# Fitting a nanobody to a helical surface of Ribonuclease 3

A surface that mixes hydrocarbon, charge and exposed backbone poses a chemical problem: a binder has to cover the greasy parts without leaving polar groups stripped of water and unpaired. The site considered here, on the RNase III domain of Helicobacter pylori Ribonuclease 3, was such a surface, with nonpolar helical residues bordered by charged side chains and loops. All structures and binding outcomes below came from computation rather than measurement.

Target sequence: YTTLEKALGYSFKDKRLLEQALTHKSCKLALNNERLEFLGDAVLGLVIGELLYHKFYQYDEGKLSKLRAAIVSAHGFTKLAKAIALQDYLRVSSSEEISKGREKPSILSSAFEALMAGVYLEAG

Starting nanobody (VHH): QVQLQESGGGLVQAGGSLRLSCTTSGRIVSRWAMSWFRQAPGEEREFVGAINLRDGGTYYADSVKGRFTISRDNAKNTFYLQMNSLKTEDTAVYYCAAGVSFLIGLEELYAYWGQGTQVTVSS

Modelled complex:
């Protein structure tokens, strides 16, 4: 996970939290990333909203809302996940591997949200 | 608006050292990172290193790891890039930037940028 943590700019103290964020429900393990995804959606909304507020200080609320909607979305999160090669770290079932689950936008976007929730839980 | 200003660039011989400074005009969001990027002539801008403002963790591109060190002086609102064992391939314009800490190599996630300072490493 060293390469992924460098791309994140964060090193997990509890690697089990990182592993949980990367574990798709198809693995049928006791812990998977679904609850982390729920939290991560809220975290990303805040973090991206805050970034846009500072980066585009001359934009009105309408323009800021459109930009946030483009990034805080399944498509936007999939692009960010691919930028850090997140697909290479996912844990999915054999069935999902055969169907190329690591490359599915829904699985990638969920893992990205879960990963951000993991960082948030450890580092705020 | 927070403003970033780099200083400390110049001409240095290969094997030498140089310290860059990045001074901020105001407070940076505490969950963000301060990062250094560089751009050589005719090349895309590349990530050099970052300091996570929450926990002080530092992260470096492989090309500079072990030679470059990022630090901060909170009293002076200043961040430093200490560059040791410089090589001719380190020649570039160096930029400091502030932005979200969870994708530190992605330029689009940085809200504030300095104007850059030239570093030239001669053989």
């Amino acid at each position: 996970y060293t390469t992924l943590e460098k791309a994140l700019g964060y090193s997990f103290k509890d690697k089990r939290l990182l592993e949980q964020a990367l574990t798709h429900k198809s693995c049928k393990l006791a812990l998977n990333n679904e609850r982390l995804e729920f939290l991560g959606d809220a975290v990303l909304g805040l973090v991206i909203g805050e970034l846009l507020y500072h980066k585009f200080y001359q934009y009105d609320e309408g323009k800021l809302s459109k930009l946030r909607a483009a990034i805080v979305s399944a498509h936007g999160f999939t692009k960010l996940a691919k930028a850090i090669a997140l697909q290479d770290y996912l844990r999915v079932s054999s069935s999902e591997e055969i169907s190329k689950g690591r490359e599915k936008p829904s699985i990638l976007s969920s893992a990205f949200e879960a990963l951000m929730a993991g960082v948030y839980l450890e580092a705020g | 608006q927070v403003q970033l200003q780099e200083s400390g660039g110049g001409l240095v011989q290969a094997g030498g050292s140089l310290r860059l400074s990045c001074t901020t005009s105001g407070r940076i969001v505490s969950r963000w990172a301060m990062s250094w990027f560089r751009q050589a002539p005719g090349e895309e801008r590349e990530f050099v290193g970052a300091i996570n403002l929450r926990d002080g963790g530092t992260y470096y591109a492989d090309s500079v790891k072990g030679r470059f060190t990022i630090s901060r002086d909170n009293a002076k609102n200043t961040f430093y890039l200490q560059m040791n064992s410089l090589k001719t391939e380190d020649t570039a314009v160096y930029y400091c930037a502030a932005g979200v800490s969870f994708l530190i190599g992605l330029e689009e996630l940085y809200a504030y940028w300095g104007q850059g300072t030239q570093v030239t490493v001669s053989s």

Residues were numbered sequentially along each chain, without an antibody numbering scheme. Of the binder's three binding loops, CDR3 laid Val100, Phe102 and Leu103 against the nonpolar helical residues. CDR1 faced target Glu50 and His54, while CDR2 reached the target segments around Gly9 and Ala123. Each candidate was made from, and compared with, the current lead, initially the starting nanobody.

## Candidate 1: p.Ile104Pro

When p.Ile104Pro was made in CDR3, predicted binding went up slightly, and the candidate became the current lead. Isoleucine had rested against target Gly9 and formed a backbone hydrogen bond with target Ala7. Proline, which has no backbone NH, kept only the Gly9 contact. Nearby, binder Tyr59 replaced Asn52 in bonding to the Gly9 backbone and left target Tyr10 and Ser11. Proline's ring may have offset these losses by restraining the loop.

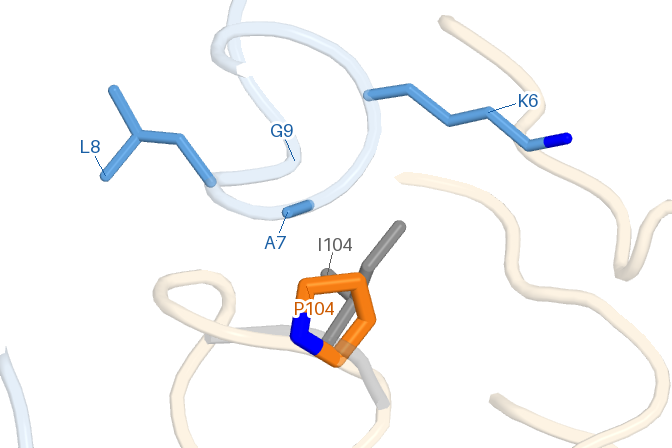
The p.Ile104Pro substitution beside target Lys6 to Gly9, with the old side chain in gray, the new one in orange and target residues in blue. Here and below, any dashes link polar atoms that lie close in one sampled model; the text goes by what most predictions agree on, which may be fewer bonds.

## Candidate 2: p.Asn52Asp, p.Pro104Ile and p.Leu109Met

Predicted binding by the p.Asn52Asp, p.Pro104Ile and p.Leu109Met variant resembled that of the current lead, which was retained. Binder position 52 lost a marginal contact with target Gly9, while Ile104 lay against that glycine as proline had. The flexible Met109 only grazed target Leu51 and Leu80, where leucine had sat firmly on Leu51.

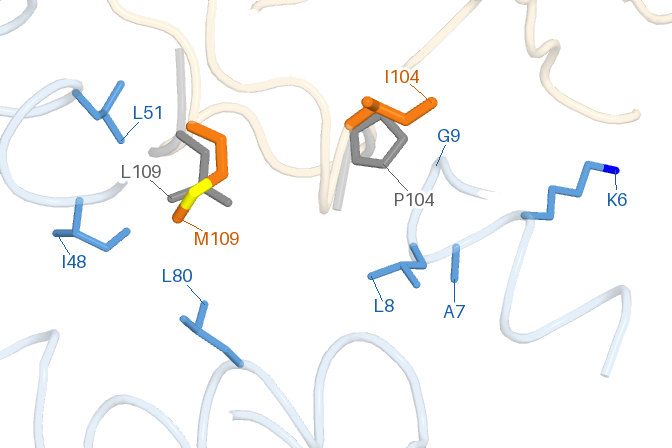
The p.Pro104Ile and p.Leu109Met substitutions with target Gly9, Ile48, Leu51 and Leu80.

## Candidate 3: p.Gly57Arg and p.Ser101Leu

Edited by p.Gly57Arg and p.Ser101Leu, the binder was predicted to bind far less strongly, and neither substitution was kept. In CDR2, Arg57 just reached target Ser11, where glycine had had no stable partner. In CDR3, Leu101 skimmed target Leu8 and Gly9 as serine had. The contacts did not explain the loss, though either larger side chain might have strained its loop.

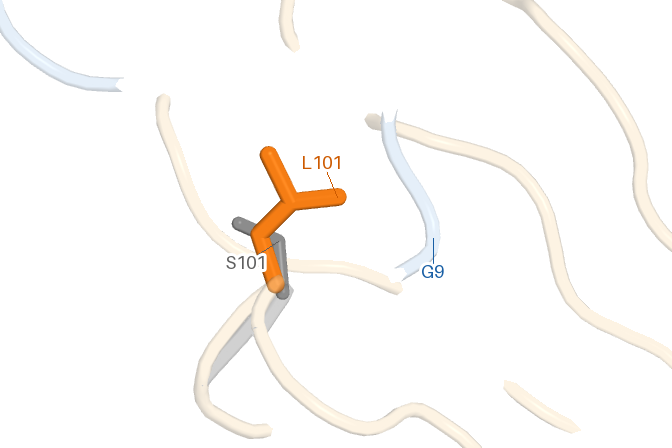
The p.Ser101Leu substitution beside target Gly9.

## Candidate 4: p.Arg31Asn, p.Arg54His and p.Asp55Leu

With p.Arg31Asn, p.Arg54His and p.Asp55Leu, predicted binding went down sharply, and the set was dropped. Binder position 31 lost its salt bridge to target Glu50, and position 54 lost its hydrogen bond to the backbone of target Ala123. Leu55 settled against target Tyr10, which aspartate had only brushed. Losing the long, positively charged arginines plausibly outweighed that new contact, although the effects were not separated.

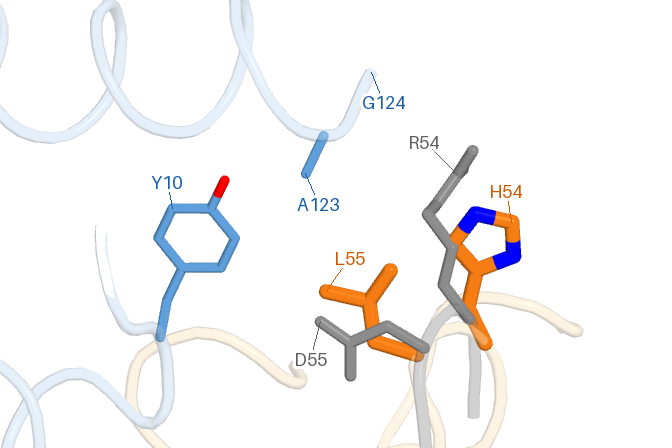
The p.Arg54His and p.Asp55Leu substitutions with target Tyr10, Ala123 and Gly124.

## Candidate 5: p.Gly57Ser, p.Pro104Ile and p.Leu109Phe

Modelled binding by the p.Gly57Ser, p.Pro104Ile and p.Leu109Phe variant was close to that of the current lead, which stayed in place. Binder Ser57 found no lasting partner, and Ile104 still met target Gly9. Phe109 spread over target Ile48, Leu51 and Leu80, whereas leucine had covered only Leu51. In this combination, wider nonpolar coverage brought no net gain.

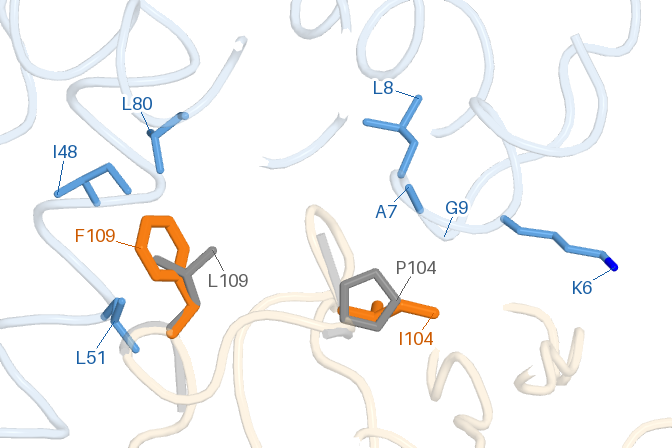
The p.Pro104Ile and p.Leu109Phe substitutions with target Gly9, Ile48, Leu51 and Leu80.

## Candidate 6: p.Glu107Gln

After p.Glu107Gln, the binder was expected to bind about as strongly, and the substitution was not carried forward. This CDR3 glutamate had been only loosely in touch with target Lys55, and glutamine made no persistent contact. The charge apparently contributed little, as is common when an ion pair is not closely formed.

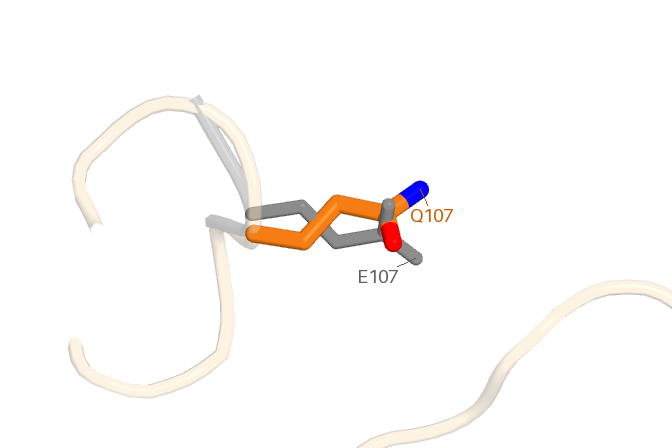
The p.Glu107Gln substitution, with no target residue near enough to draw.

## Candidate 7: p.Asp55Gly, p.Gly57Ser and p.Pro104Ile

When p.Asp55Gly, p.Gly57Ser and p.Pro104Ile were made, computed binding went down, so the current lead stood. Binder Gly55 lost aspartate's light contact with target Tyr10, and Ser57 remained unengaged. Ile104 gained a backbone hydrogen bond with target Leu8, but binder Tyr59 lost its bond to target Gly9. The other two substitutions had been tolerated in candidate 5, so a loop loosened by Gly55 was one possible cause, although Phe109 might have masked their cost there.

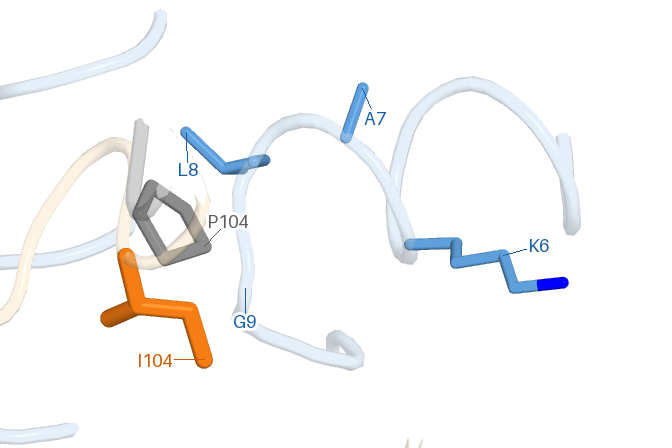
The p.Pro104Ile substitution beside target Lys6, Ala7, Leu8 and Gly9.

## Candidate 8: p.Arg54Tyr and p.Leu106Tyr

Predicted binding by the p.Arg54Tyr and p.Leu106Tyr variant trailed that of the current lead, and the pair was set aside. Binder Tyr54 hardly reached target Ala123, whose backbone had accepted a hydrogen bond from arginine. In CDR3, Tyr106 kept leucine's contact with target Ala83 and added Leu80, while binder Glu108 gained a salt bridge to target Lys79. The lost arginine bond may have contributed, but a cost from the bulkier Tyr106 could not be excluded.

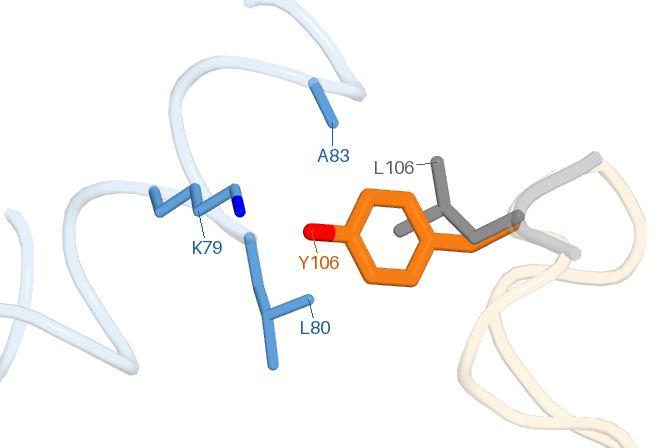
The p.Leu106Tyr substitution with target Lys79, Leu80 and Ala83.

## Candidate 9: p.Ser101Ile, p.Leu103Ala and p.Pro104Thr

Carrying p.Ser101Ile, p.Leu103Ala and p.Pro104Thr, the binder was predicted to bind far less strongly and was discarded. Leu103 had nestled among target Leu80, Ile84 and Phe112, with its backbone bonded to target Leu8. Alanine lost all of this, and the binder shifted on the target. Ile101 now met target Val47 and Tyr120, while Thr104 traded the target Gly9 contact for a hydrogen bond to the Leu8 backbone. Removal of a hydrophobic anchor may have let the loop slide.

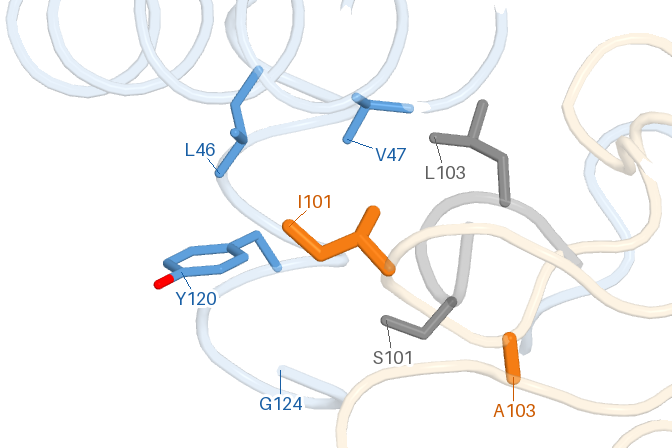
The p.Leu103Ala and p.Ser101Ile substitutions, with the old binder laid onto the new pose, near target Leu46, Val47, Tyr120 and Gly124.

## Candidate 10: p.Val29Leu, p.Leu103Ala and p.Pro104Val

With p.Val29Leu, p.Leu103Ala and p.Pro104Val, modelled binding fell steeply, and none was kept. Binder Leu29 and Val104 preserved their predecessors' contacts with target Glu50 and Gly9, respectively, though binder Tyr59 moved toward target Lys6 and Ala7. Ala103 held the backbone bond with target Leu8 but could not reach Leu80, Ile84 or Phe112. Lost nonpolar burial, shared with candidate 9, was the likeliest cause, although alanine was not tested alone.

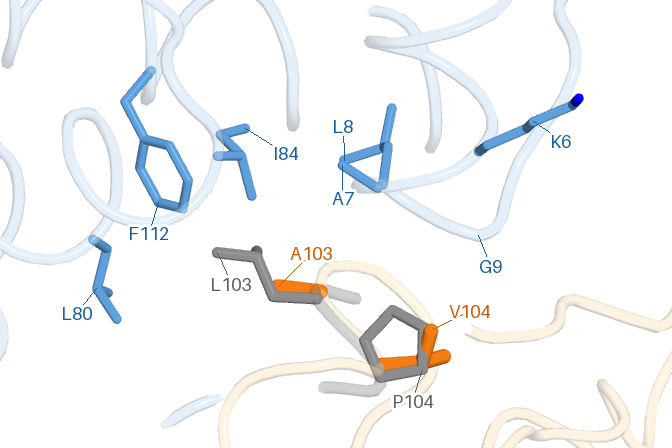
The p.Leu103Ala and p.Pro104Val substitutions with target Leu8, Gly9, Leu80, Ile84 and Phe112.

## Candidate 11: p.Val100Ile and p.Leu103Phe

Computed binding by the p.Val100Ile and p.Leu103Phe variant probably trailed that of the current lead, which was retained. Binder Ile100 covered target Val47 and Leu51 as valine had. Phe103 kept the backbone bond and the contacts with target Ile84 and Phe112, but gave up Leu80 while leaning on Leu8 and Met116. A flat ring may have suited this patch less well than a branched chain, though the extra bulk at position 100 could also have mattered.

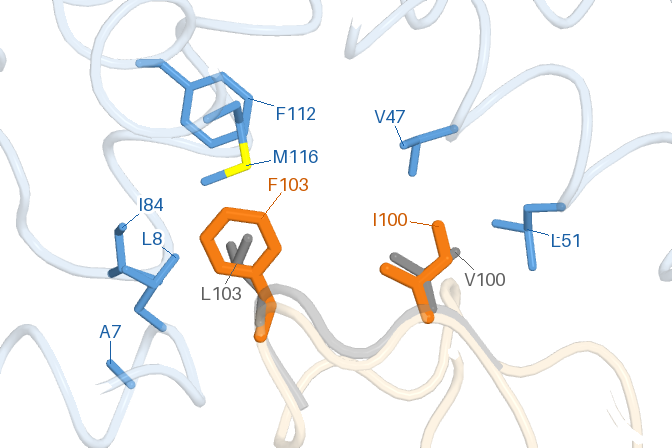
The p.Leu103Phe and p.Val100Ile substitutions with target Leu8, Val47, Leu51, Ile84, Phe112 and Met116.

## Candidate 12: p.Val29Pro, p.Asp55Leu and p.Gly56Asp

Edited by p.Val29Pro, p.Asp55Leu and p.Gly56Asp, the binder was predicted to bind more strongly, and it became the current lead. In CDR1, Pro29 kept valine's contact with target Glu50 and added target His54, while binder Trp32 gained a hydrogen bond to Glu50. In CDR2, Leu55 lay against target Tyr10 and Ala123, offering hydrocarbon to a ring that the charged aspartate had scarcely met. Position 56 stayed out of steady contact. A closer fit in either loop could have accounted for the gain.

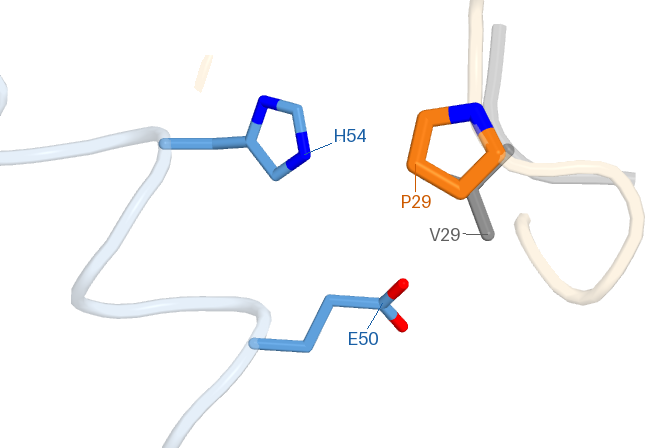
The p.Val29Pro substitution with target Glu50 and His54.

## Candidate 13: p.Ser101Pro and p.Gly105Glu

When p.Ser101Pro and p.Gly105Glu were made, predicted binding went up slightly, and both passed into the current lead. Binder Pro101, like serine, only brushed target Leu8 and Gly9, and position 105 had no stable partner before or after. Binder Trp32 gained contact with target Leu51 as Leu109 drew away from it. The new side chains' contacts offered no explanation, leaving an effect on CDR3 shape as a possibility.

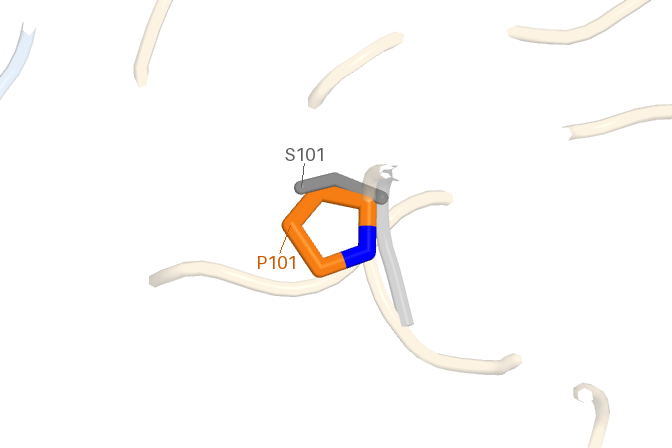
The p.Ser101Pro substitution, with no target residue within drawing distance.

## Candidate 14: p.Pro101His and p.Leu109Ile

Predicted binding by the p.Pro101His and p.Leu109Ile variant fell short of that of the current lead, and it was not adopted. Binder His101 added only a glancing contact with target Val119, and position 109 remained marginal at target Leu51. Elsewhere, binder Trp32 left Leu51 and Leu106 left target Ala83. Like leucine and isoleucine, histidine may have been too large at position 101, although each came with other substitutions.

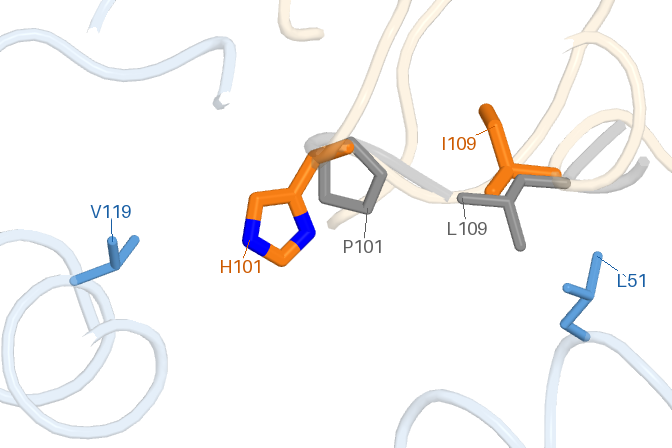
The p.Pro101His and p.Leu109Ile substitutions with target Leu51 and Val119.

## Candidate 15: p.Arg54Gly

After p.Arg54Gly, the binder was expected to bind slightly less strongly, so arginine stayed. Its guanidinium group had donated hydrogen bonds to the backbone of target Ala123 and Gly124, which glycine could not replace. Binder Arg31 picked up contacts with those same residues, perhaps softening the loss.

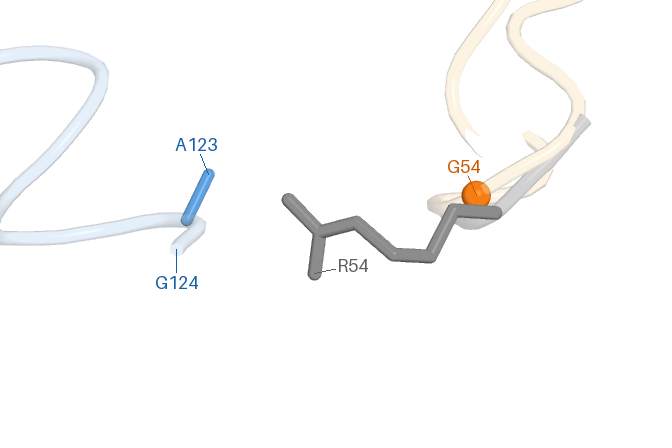
The p.Arg54Gly substitution with target Ala123 and Gly124.

## Candidate 16: p.Leu55Asp

When p.Leu55Asp restored the starting residue, modelled binding went down, and leucine was retained. Aspartate lost the contact with target Tyr10, and neighbouring binder Arg54 lost its bond to target Ala123. This single substitution isolated a contribution from Leu55, probably because leucine can lie against an aromatic ring without the cost of pulling water from a carboxylate. It also suggested that candidate 4 had suffered despite its Leu55.

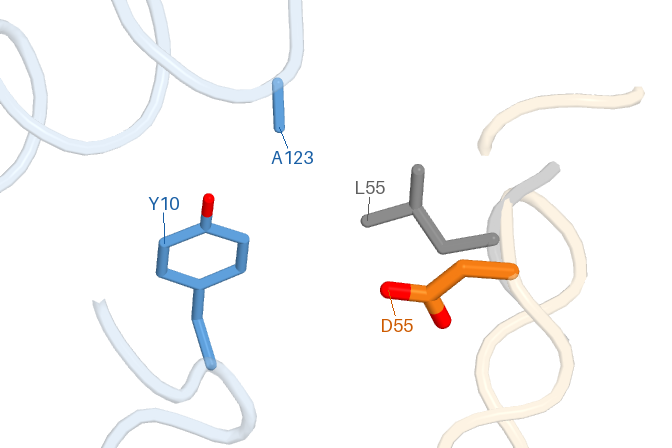
The p.Leu55Asp substitution with target Tyr10 and Ala123.

## Candidate 17: p.Leu103Val

Computed binding by the p.Leu103Val variant slightly trailed that of the current lead, which kept its leucine. Valine preserved the backbone bond with target Leu8 and the contacts with target Ile84 and Phe112 but, being a carbon shorter, missed Leu80. A small penalty for partial filling was consistent with the much larger losses of the candidates carrying alanine here.

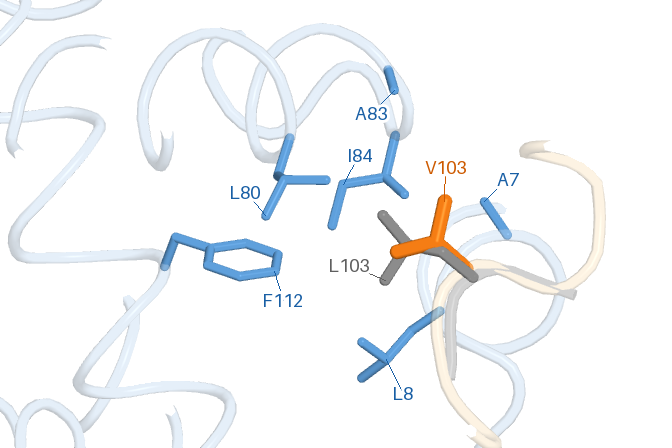
The p.Leu103Val substitution with target Leu8, Leu80, Ile84 and Phe112.

## Candidate 18: p.Arg54Gly and p.Leu55Asp

Edited by p.Arg54Gly and p.Leu55Asp together, the binder was predicted to bind less strongly, and the pair was rejected. These CDR2 positions gave up the hydrogen bonds to target Ala123 and Gly124 and the contact with target Tyr10. Binder Tyr59 came against Tyr10, apparently without compensating. The direction matched that of each substitution alone.

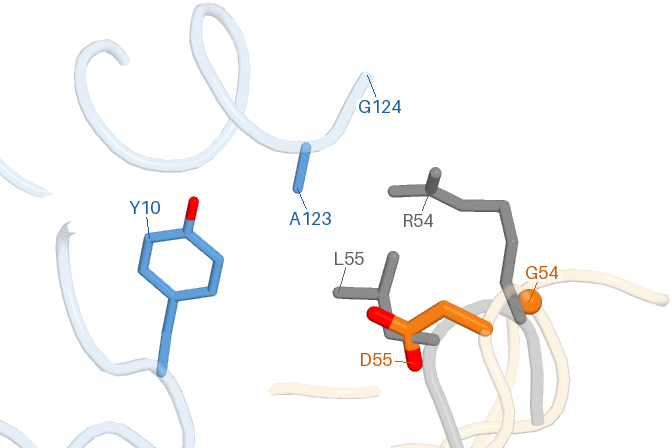
The p.Arg54Gly and p.Leu55Asp substitutions with target Tyr10, Ala123 and Gly124.

## Candidate 19: p.Asp56Gly

With p.Asp56Gly, predicted binding stayed about level, and the current lead was unchanged. Neither residue engaged the target steadily from this CDR2 position. Asp56 therefore seemed to have added little to the gain in candidate 12.

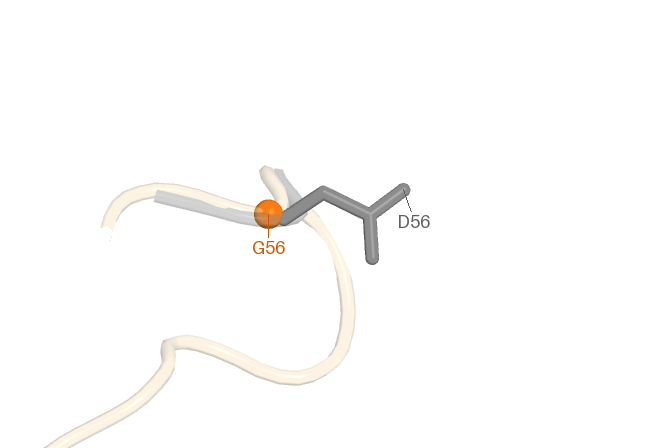
The p.Asp56Gly substitution, with no target residue close enough to appear.

## The resulting design

Candidate 13 was the best overall, carrying p.Val29Pro, p.Asp55Leu, p.Gly56Asp, p.Ser101Pro, p.Ile104Pro and p.Gly105Glu. Its predicted binding far surpassed that of the starting nanobody, and its interface was modelled with confidence.

Final sequence: QVQLQESGGGLVQAGGSLRLSCTTSGRIPSRWAMSWFRQAPGEEREFVGAINLRLDGTYYADSVKGRFTISRDNAKNTFYLQMNSLKTEDTAVYYCAAGVPFLPELEELYAYWGQGTQVTVSS

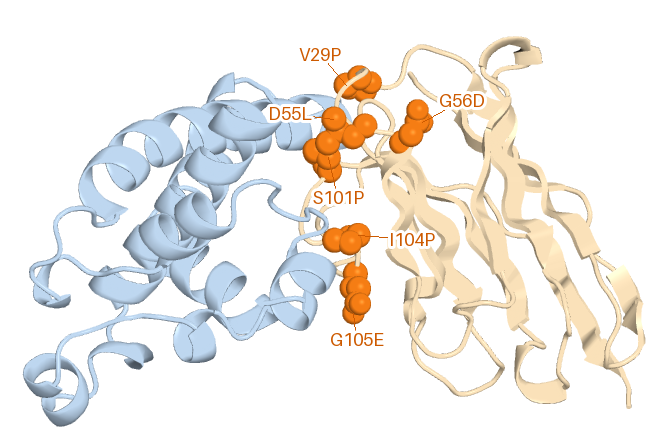
The whole final complex, with the target in pale blue, the binder in pale orange and the side chains that differ from the start as orange spheres.

## What this target wanted from a binder

The predictions favored a nonpolar CDR3 core of the proper size. Leucine served best among the residues tried at binder position 103, spanning target Leu80, Ile84 and Phe112 while its backbone bonded to Leu8. Binder Val100 and Phe102 together covered target Val47, Leu51 and Met116, although their individual contributions were not tested.

Around that core, the predictions favored leucine over aspartate at binder position 55, against target Tyr10, and more mildly a long hydrogen bond donor, Arg54, for the backbone of target Ala123 and Gly124. Binder Trp32 and Tyr112 supplied aromatic contact and hydrogen bonds around target Glu50 and His54, and binder Asp62 paired with target Lys6, but none of these was varied. Prolines at binder positions 29, 101 and 104 accompanied predicted gains, possibly by restraining the loops, though only the slight benefit of Pro104 was isolated.

The predictions disfavored shortening Leu103 or stripping CDR2 of its contacts and, less certainly, placing a large side chain at binder position 101. Substitutions at binder positions 56 and 107 mattered little, and candidates that widened contact with aromatic rings at 106 or 109 showed no predicted gain.